# An antibody Fv against amicyanin: design review

The Fv covered a loop-rich face of amicyanin from Nocardia, where exposed prolines and aliphatic side chains lay beside a more polar loop and arginines on neighbouring strands. All structures and binding effects described here were computed rather than measured, and may be mistaken.

Target sequence: MKFSPATLTVKTGDTVTWKFADRVPHAVQGIGDAAMGINSPIFTKGEWSYTFPVAGTYRYLCPLHPDMRGTVTVQ

Starting Fv: VH: QVQLVQSGAEVKKPGSSVKVSCKASGGISRSDIIHWVRQAPGQGLEWMGGILPSFDYADYNQRFKGRVTITADESTSTAYMELSSLRSEDTAVYYCARSNIYPRRGKAFDYWGQGTLVTVSS VL: DIVMTQTPLSLSVTPGQPASISCRSSQSFDEDDDYTRLHWYLQKPGQSPQLLIYFVSNRDSGVPDRFSGSGSGTDFTLKISRVEAEDVGVYYCMQDKFFPLTFGQGTKLEIK

Co-folded model of the target and the binder:
Amino acid sequence: MKFSPATLTVKTGDTVTWKFADRVPHAVQGIGDAAMGINSPIFTKGEWSYTFPVAGTYRYLCPLHPDMRGTVTVQ
Amino acid sequence: QVQLVQSGAEVKKPGSSVKVSCKASGGISRSDIIHWVRQAPGQGLEWMGGILPSFDYADYNQRFKGRVTITADESTSTAYMELSSLRSEDTAVYYCARSNIYPRRGKAFDYWGQGTLVTVSS
Amino acid sequence: DIVMTQTPLSLSVTPGQPASISCRSSQSFDEDDDYTRLHWYLQKPGQSPQLLIYFVSNRDSGVPDRFSGSGSGTDFTLKISRVEAEDVGVYYCMQDKFFPLTFGQGTKLEIK
């Protein structure tokens, strides 16, 4: 299982939406203190969104599947 | 305080099945995972699988080739591991252990059950 | 499957002397993670395993400070600065990043 795209570049103020449709429980959790706001509930379908107010590189994972990872670069 | 209490020892014949229970005193949170780990006599630890009880979602070590089934009853805070088509090499102590999917909410395998000896002999 | 290789498999130590146990992974852990998913457990004779060290270097509550963990990439180490009689048992590393979860083979620590 993988996030797709695994890397994404956006601008300050943009909203990123994560969608899951595979009926497997997932969550989106930020890696590091700067990414603590990335902290979705566990869900099996639907979507969860986060708006990025500050430029930086934000790594995240699915904590149920810790090798399932992604990065949002905010410029 | 969390405790994991397992069902008692069992003696089984080859080809039969065993079902071991693990009750979490203090309950199971929505993000808790209950794992099953076995240890053959004089051997190391082998992960069998785990379950996220609130979502009835289990994942398995493929070495057991569909012989293991892990279930849970959230209302009783109890997880179950059933191992079918038992062989003599399945003689082991079976442990349950807890983790949380979120590193900030729990440590990896921070609580273990007391172990359940399953003896497979003819 | 990710193989966790422990060395030595057996260790005999005079009380008060240091001990060091190595755990090597067949695949590198990502060094930019906040949570390197490598943990250490002690199984004392006749007991269930117990958590010693989580995420490479964090001691569990009640674990004496003579226990320390370190490492990155593929190489991880558990150190005991001064071994005591209560430290006897089998030490296991475990990884929970990759499925299936895997343990090292164990290192039996004995007192000379």
């Amino acid at each position: 299982m993988k996030f797709s795209p695994a890397t994404l570049t956006v601008k300050t103020g943009d909203t990123v939406t994560w969608k899951f449709a595979d009926r497997v429980p997932h969550a989106v959790q930020g890696i590091g203190d700067a990414a603590m706001g990335i902290n979705s509930p566990i869900f099996t379908k639907g979507e969860w969104s986060y708006t990025f107010p500050v430029a930086g590189t934000y790594r995240y994972l699915c904590p149920l599947h810790p090798d399932m990872r992604g990065t949002v670069t905010v410029q | 305080q969390v405790q994991l209490v397992q069902s008692g020892a069992e003696v089984k014949k080859p080809g039969s099945s065993v079902k071991v229970s693990c009750k979490a005193s203090g309950g199971i949170s929505r993000s808790d995972i209950i794992h099953w780990v076995r240890q053959a006599p004089g051997q190391g630890l082998e992960w069998m699988g785990g379950i996220l009880p609130s979502f009835d979602y289990a994942d398995y070590n493929q070495r057991f080739k569909g012989r293991v089934t892990i279930t849970a009853d959230e209302s009783t805070s109890t997880a179950y591991m059933e191992l079918s088509s038992l062989r003599s090499e399945d003689t082991a102590v079976y442990y349950c252990a807890r983790s949380n999917i979120y590193p900030r909410r729990g440590k990896a395998f921070d609580y273990w059950g007391q172990g359940t000896l399953v003896t497979v002999s003819s | 499957d990710i193989v966790m290789t422990q060395t030595p498999l057996s260790l005999s130590v005079t009380p008060g002397q240091p001990a060091s146990i190595s755990c090597r992974s067949s695949q590198s852990f990502d060094e930019d993670d906040d949570y390197t998913r490598l943990h250490w457990y002690l199984q004392k004779p006749g007991q269930s395993p117990q958590l010693l060290i989580y995420f490479v270097s964090n001691r569990d509550s009640g674990v004496p400070d003579r226990f320390s963990g370190s490492g990155s990439g593929t190489d991880f180490t558990l150190k005991i600065s001064r071994v005591e009689a209560e430290d006897v048992g089998v030490y296991y590393c475990m990884q929970d990043k990759f499925f299936p979860l895997t343990f090292g083979q164990g290192t039996k620590l004995e007192i000379k």

Numbering is sequential along each chain, not by an antibody scheme. Binder residues are marked VH or VL, and unmarked residues belong to the target.

At the start, VH CDR2 and CDR3 lay over the nonpolar patch around Pro25, Ile42, Pro63 and Leu64, while the acidic VL CDR1 faced Arg59 and Arg69. Each variant was compared with the baseline, the best design up to that point.

## VH Phe55→Leu/Tyr57→Phe

The modelled interaction became much weaker with VH Phe55→Leu/Tyr57→Phe, and the pair was dropped. In CDR2, VH Phe55 had rested on Pro25 and Ile42, and VH Tyr57 on Val24, Pro25 and Leu64. The variant could not be placed reliably on the target, so no new contacts were available to explain the loss.

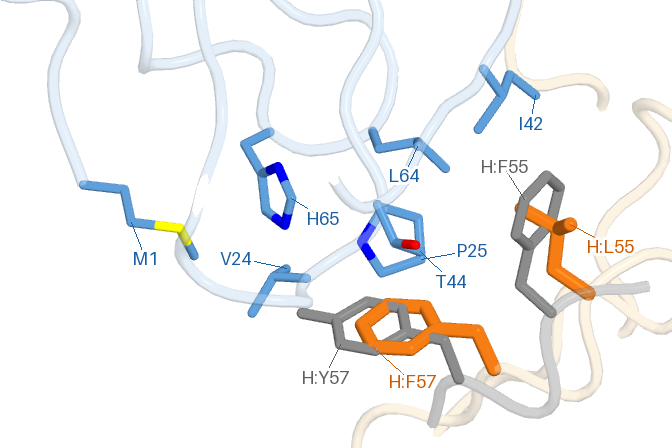
VH Phe55→Leu/Tyr57→Phe near Pro25, Ile42 and Leu64, with old side chains gray, new ones orange and target residues blue. Dashes in these pictures mark polar contacts in a single prediction; the discussion ignores those that don't recur across predictions.

## VH Ser31→Thr/Tyr57→Asn

VH Ser31→Thr/Tyr57→Asn gave a poorer predicted binder and was not kept. Serine and threonine alike only grazed Ile42 from CDR1. VH Asn57 still met Pro25 but no longer reached Val24 or Leu64, suggesting that a short amide covered this nonpolar patch less well than a ring.

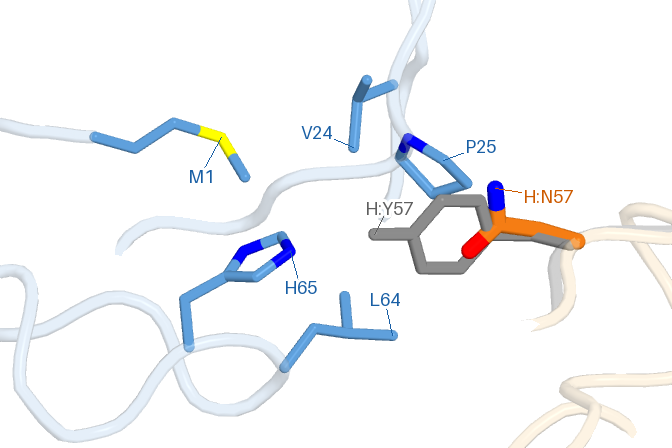
VH Tyr57→Asn beside Val24, Pro25 and Leu64.

## VH Phe55→Met/VL Phe98→Arg

Computed binding held about level with VH Phe55→Met/VL Phe98→Arg, so the baseline stood. The flexible methionine preserved the contacts with Pro25 and Ile42 and added Phe43. In CDR3, VL Arg98 replaced packing against Asp67 with a salt bridge. VL Asp34 meanwhile lost its hold on Ile31 and Gly32, which may have offset the gains.

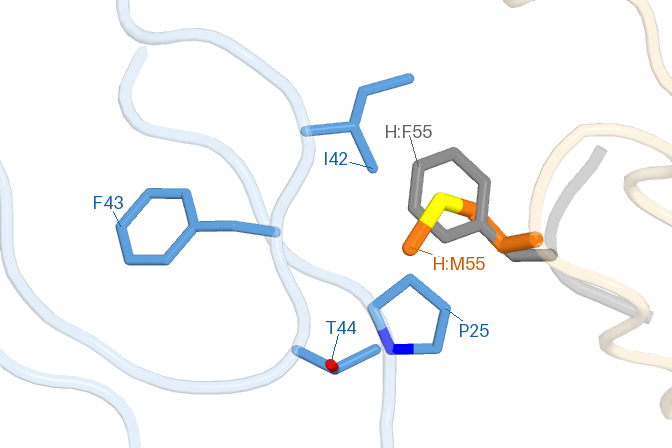
VH Phe55→Met with Pro25, Ile42 and Phe43.

## VL Lys97→Leu/Phe98→Pro

With VL Lys97→Leu/Phe98→Pro, computed binding went up, and the variant became the baseline. VL Lys97 had held a positive charge near Arg69, whereas the neutral leucine lay against Pro66. The proline gave up most of the phenylalanine's contact with Asp67, and VL Asp30 gained a salt bridge to Arg59. Relief of charge repulsion was a plausible cause, although neither substitution was tested alone.

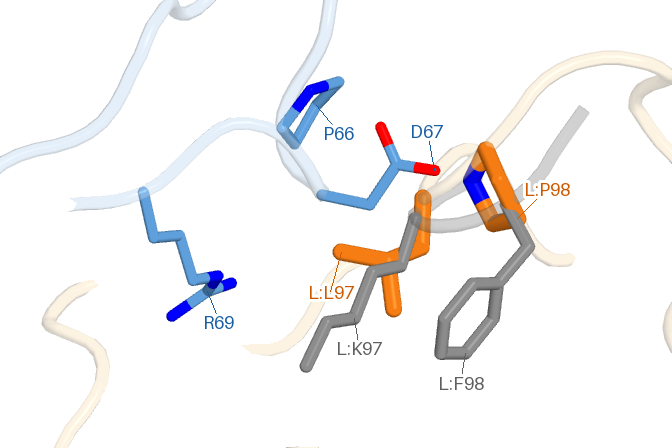
VL Lys97→Leu/Phe98→Pro near Pro66, Asp67 and Arg69.

## VL Asp30→Leu/Glu31→Asp

VL Asp30→Leu/Glu31→Asp left the modelled interaction essentially unchanged and was not carried forward. The leucine gave up the salt bridges from VL Asp30 to Arg59 and Arg69. VL Asp31 paired with Arg69, where the glutamate had made no lasting contact, so one CDR1 acid may have partly stood in for another.

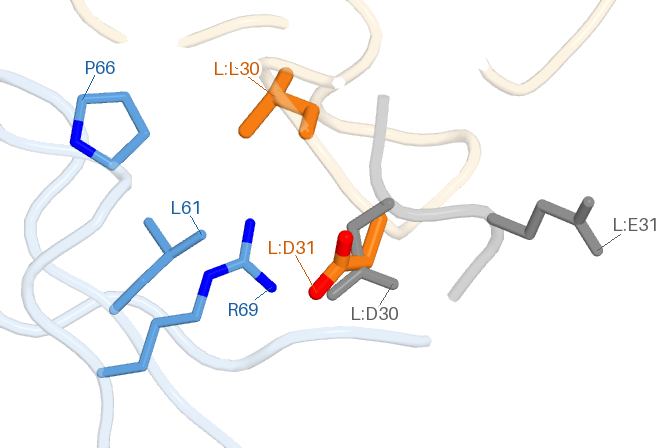
VL Asp30→Leu/Glu31→Asp near Leu61, Pro66 and Arg69, with the old binder overlaid on the new pose.

## VH Arg30→Thr/VL Asp34→Leu

Computed binding went down with VH Arg30→Thr/VL Asp34→Leu, and both were discarded. VH position 30 only brushed Ile42 before and after. VL Asp34 had lain against Ile31 and hydrogen-bonded to the Gly32 backbone, while leucine simply rested on Gly32. A hydrocarbon side chain cannot make that bond, which may have contributed to the decline.

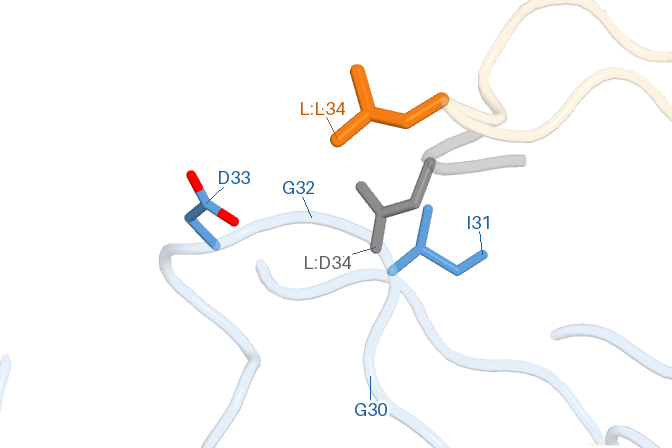
VL Asp34→Leu beside Ile31, Gly32 and Asp33 of the target.

## VH Phe55→His/Pro103→Leu

VH Phe55→His/Pro103→Leu made little difference to predicted binding, and the baseline was retained. Histidine kept a ring against Pro25 and Ile42 but lost Thr44. In CDR3, the VH Leu103 backbone hydrogen-bonded to Gln29, which the proline had scarcely reached. Neighbouring VH Tyr102 lost contact with Ala27 and Pro63, perhaps cancelling the benefit.

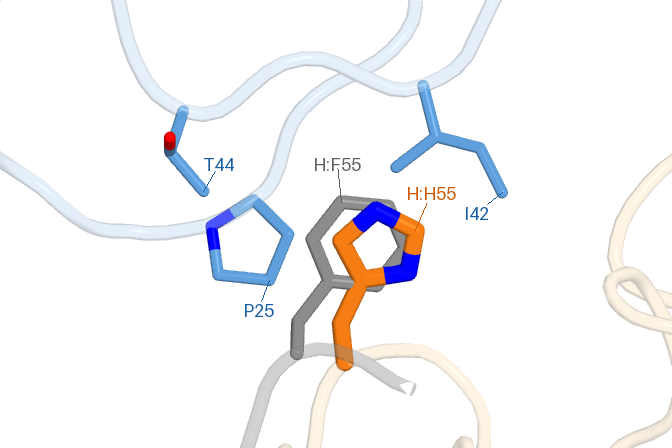
VH Phe55→His with Pro25, Ile42 and Thr44.

## VH Lys107→His/VL Asp30→Leu/VL Pro98→Phe

The combination VH Lys107→His/VL Asp30→Leu/VL Pro98→Phe strengthened the modelled interaction and was adopted as the baseline. VH Lys107 in CDR3 had lacked a stable partner on the target, but histidine hydrogen-bonded to the Pro63 backbone. Nearby, the VH Ile101 backbone gained a bond to Gln29.

VL Leu30 again gave up the salt bridges to Arg59 and Arg69, and the restored VL Phe98 made no persistent contact where proline had skimmed Asp67. The contacts therefore pointed to better anchoring of VH CDR3, though the histidine's share was not isolated.

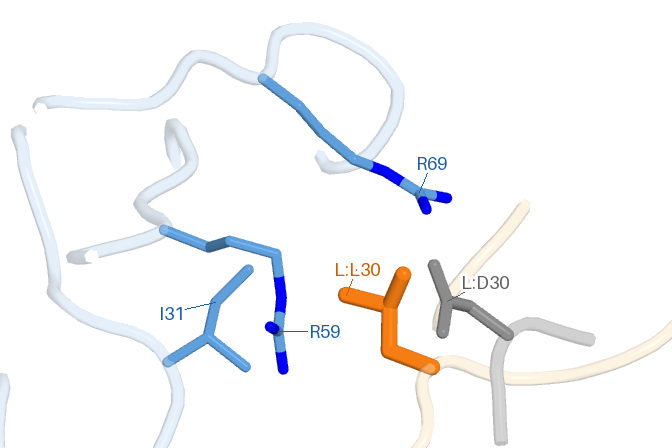
VL Asp30→Leu near Ile31, Arg59 and Arg69.

## VH Phe55→Ala/VL Tyr35→Asp

VH Phe55→Ala/VL Tyr35→Asp produced a comparable predicted binder that did not replace the baseline. Alanine retained Pro25 but lost Ile42 and Thr44. VL Tyr35 in CDR1 had covered Gly32 and Met36 and hydrogen-bonded to target Asp33, whereas aspartate formed a salt bridge with Arg69. Either the new charge pair compensated, or the lost contacts had mattered little.

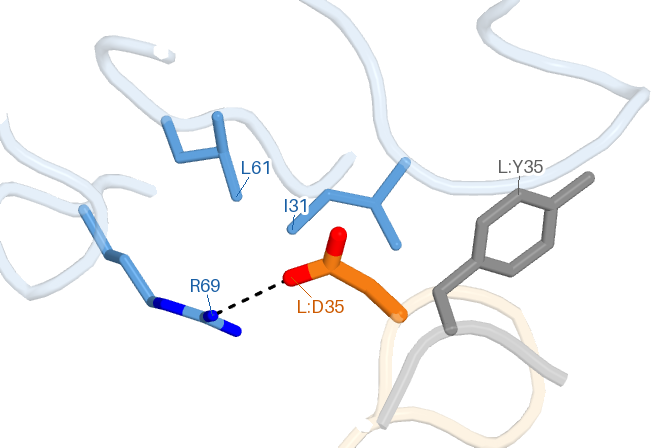
VL Tyr35→Asp near Ile31, Leu61 and Arg69, with the old binder overlaid on the new pose.

## VH Phe55→Val/Arg104→Tyr

With VH Phe55→Val/Arg104→Tyr, computed binding fell sharply, and the variant was set aside. Valine kept Pro25 and Thr44 but lost Ile42. VH Arg104 in CDR3 had lain along Gln29 and Met36 and bonded to the Ile38 backbone. Tyrosine kept Gln29 but turned to Pro63 and its backbone, while VH Ile101 lost its bond to Gln29 and VH Tyr102 left Ile42. Since even alanine had been tolerated at VH position 55, disturbance of CDR3 seemed the likelier cause.

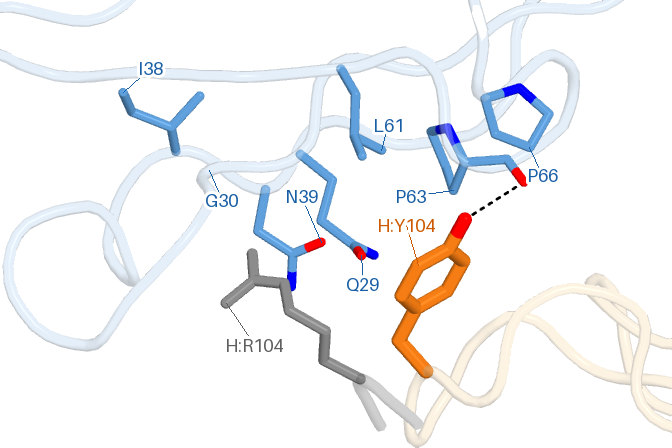
VH Arg104→Tyr among Gln29, Ile38 and Pro63.

## VH Phe55→Met/VH Tyr57→Val/VL Asp34→Tyr

The variant VH Phe55→Met/VH Tyr57→Val/VL Asp34→Tyr was a poorer predicted binder and was not retained. Methionine held Pro25 and Ile42 but not Thr44. Valine kept only Pro25, losing the tyrosine's contact with Val24 and hydrogen bond to His65. VL Tyr34 removed a like charge near target Asp33 and settled on Ile31 and Gly32, but VL Tyr35 lost Gly32 and Met36. The losses apparently outweighed the electrostatic relief.

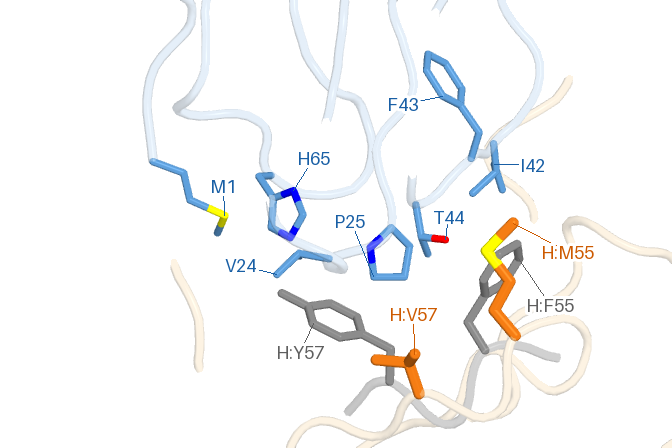
VH Phe55→Met/Tyr57→Val with Val24, Pro25, Ile42 and His65.

## VL Glu31→Asp/Leu97→Glu

Computed binding rose with VL Glu31→Asp/Leu97→Glu, which became the baseline. Either acid at VL position 31 made only glancing contact with Arg59. VL Leu97 had by now been only loosely touching Pro66, Asp67 and Arg69, whereas glutamate formed a salt bridge to Arg69. VL Leu30 also closed against that arginine. The new charge pair was the most likely source of the gain.

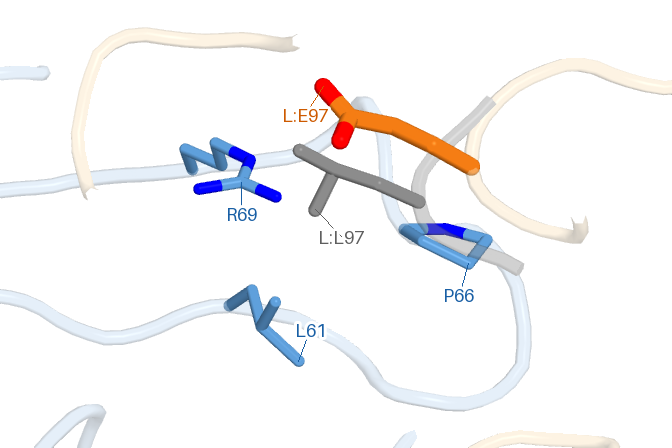
VL Leu97→Glu near Leu61, Pro66 and Arg69.

## VH Arg104→Thr/VL Tyr35→Lys/VL Glu97→Ile

VH Arg104→Thr/VL Tyr35→Lys/VL Glu97→Ile weakened the modelled interaction, leaving the baseline in place. The short threonine retained Gln29 but lost Met36, Asn39 and the arginine's bonds to the Gly30 and Ile38 backbones. Lysine hardly reached Gly32, where tyrosine had covered Ile31 and Gly32 and bonded to target Asp33. Isoleucine traded the Arg69 salt bridge for contact with Pro66. Each substitution removed a polar interaction, so any could have contributed.

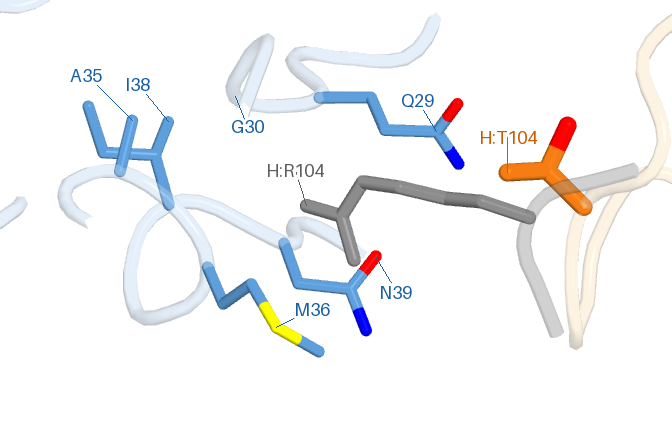
VH Arg104→Thr among Gln29, Gly30, Met36 and Ile38.

## VL Asp32→Gly/Arg37→Met

After VL Asp32→Gly/Arg37→Met in CDR1, computed binding went down, and neither was kept. VL position 32 had no consistent target contact in either form, and methionine lay against Pro66 as arginine had. The contacts did not explain the decline.

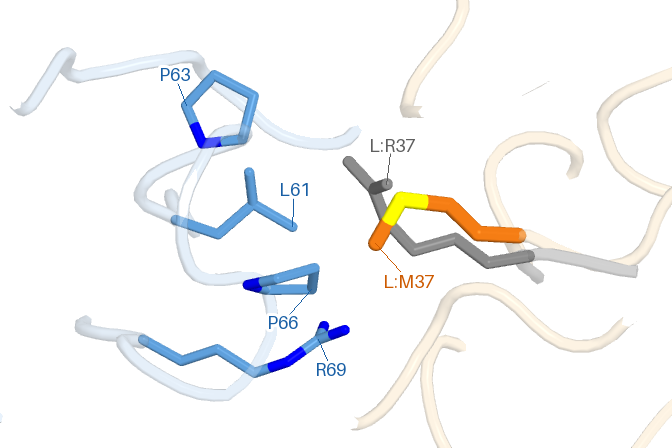
VL Arg37→Met beside Pro63, Pro66 and Arg69.

## VH Tyr102→Phe/VL Arg37→Lys

VH Tyr102→Phe/VL Arg37→Lys yielded a far poorer predicted binder and was dropped. Phenylalanine stayed against Asn39 and Ile42 but, lacking the hydroxyl, lost the bond to the Ser40 backbone. Lysine gave up the arginine's contact with Pro66 and brought its charge close to Arg69. VH Arg30 also lost a bond to the Ile42 backbone. Missing hydrogen bonds and added repulsion may have acted together.

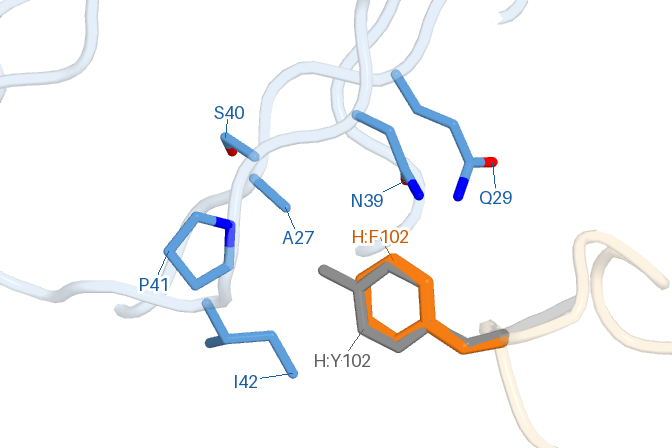
VH Tyr102→Phe with Asn39, Ser40 and Ile42.

## The resulting design

The best design was the baseline reached with VL Glu31→Asp/Leu97→Glu, a far better predicted binder than the starting Fv, with a confidently modelled interface. Its net substitutions were VH Lys107→His and VL Asp30→Leu/Glu31→Asp/Lys97→Glu.

Final Fv: VH: QVQLVQSGAEVKKPGSSVKVSCKASGGISRSDIIHWVRQAPGQGLEWMGGILPSFDYADYNQRFKGRVTITADESTSTAYMELSSLRSEDTAVYYCARSNIYPRRGHAFDYWGQGTLVTVSS VL: DIVMTQTPLSLSVTPGQPASISCRSSQSFLDDDDYTRLHWYLQKPGQSPQLLIYFVSNRDSGVPDRFSGSGSGTDFTLKISRVEAEDVGVYYCMQDEFFPLTFGQGTKLEIK

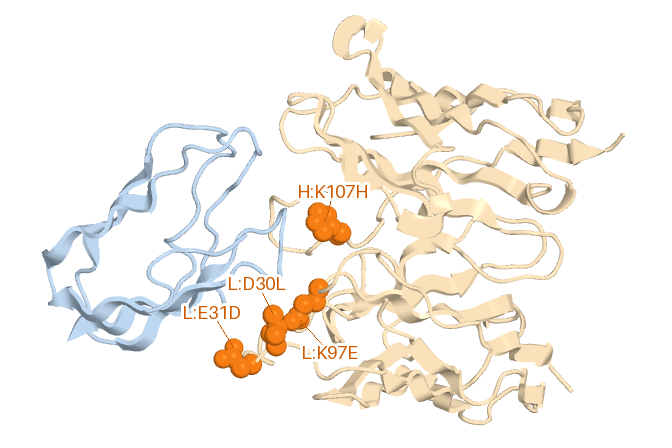
The final complex, with the target pale blue, the binder pale orange and side chains that differ from the start as orange spheres.

## What the predictions favored

Because substitutions always came in groups, preferences at single positions remained inferences. Over the nonpolar patch, the favored designs kept aliphatic VH Leu52 and VH Ile101, along with VH Tyr57, which spanned Val24 and Pro25 and bonded to His65. Every variant replacing that tyrosine lowered computed binding. VH position 55 appeared more permissive, with methionine, histidine and alanine each occurring in a variant that held level.

In VH CDR3, the predictions favored side chains that hydrogen-bonded to exposed target backbone: VH Tyr102 to Ser40, VH Arg104 to Gly30 and Ile38, and VH His107 to Pro63. Around Arg69, they favored an acid at VL position 97, accepted leucine at VL position 30, and preferred VL Arg37 against nearby Pro66.

The predictions argued against placing lysine near Arg69, replacing VL Asp34 with a bulky uncharged residue, or removing the hydrogen-bonding groups of VH CDR3. Even conservative exchanges called for care, since both variants containing a tyrosine-to-phenylalanine substitution had much weaker modelled interactions.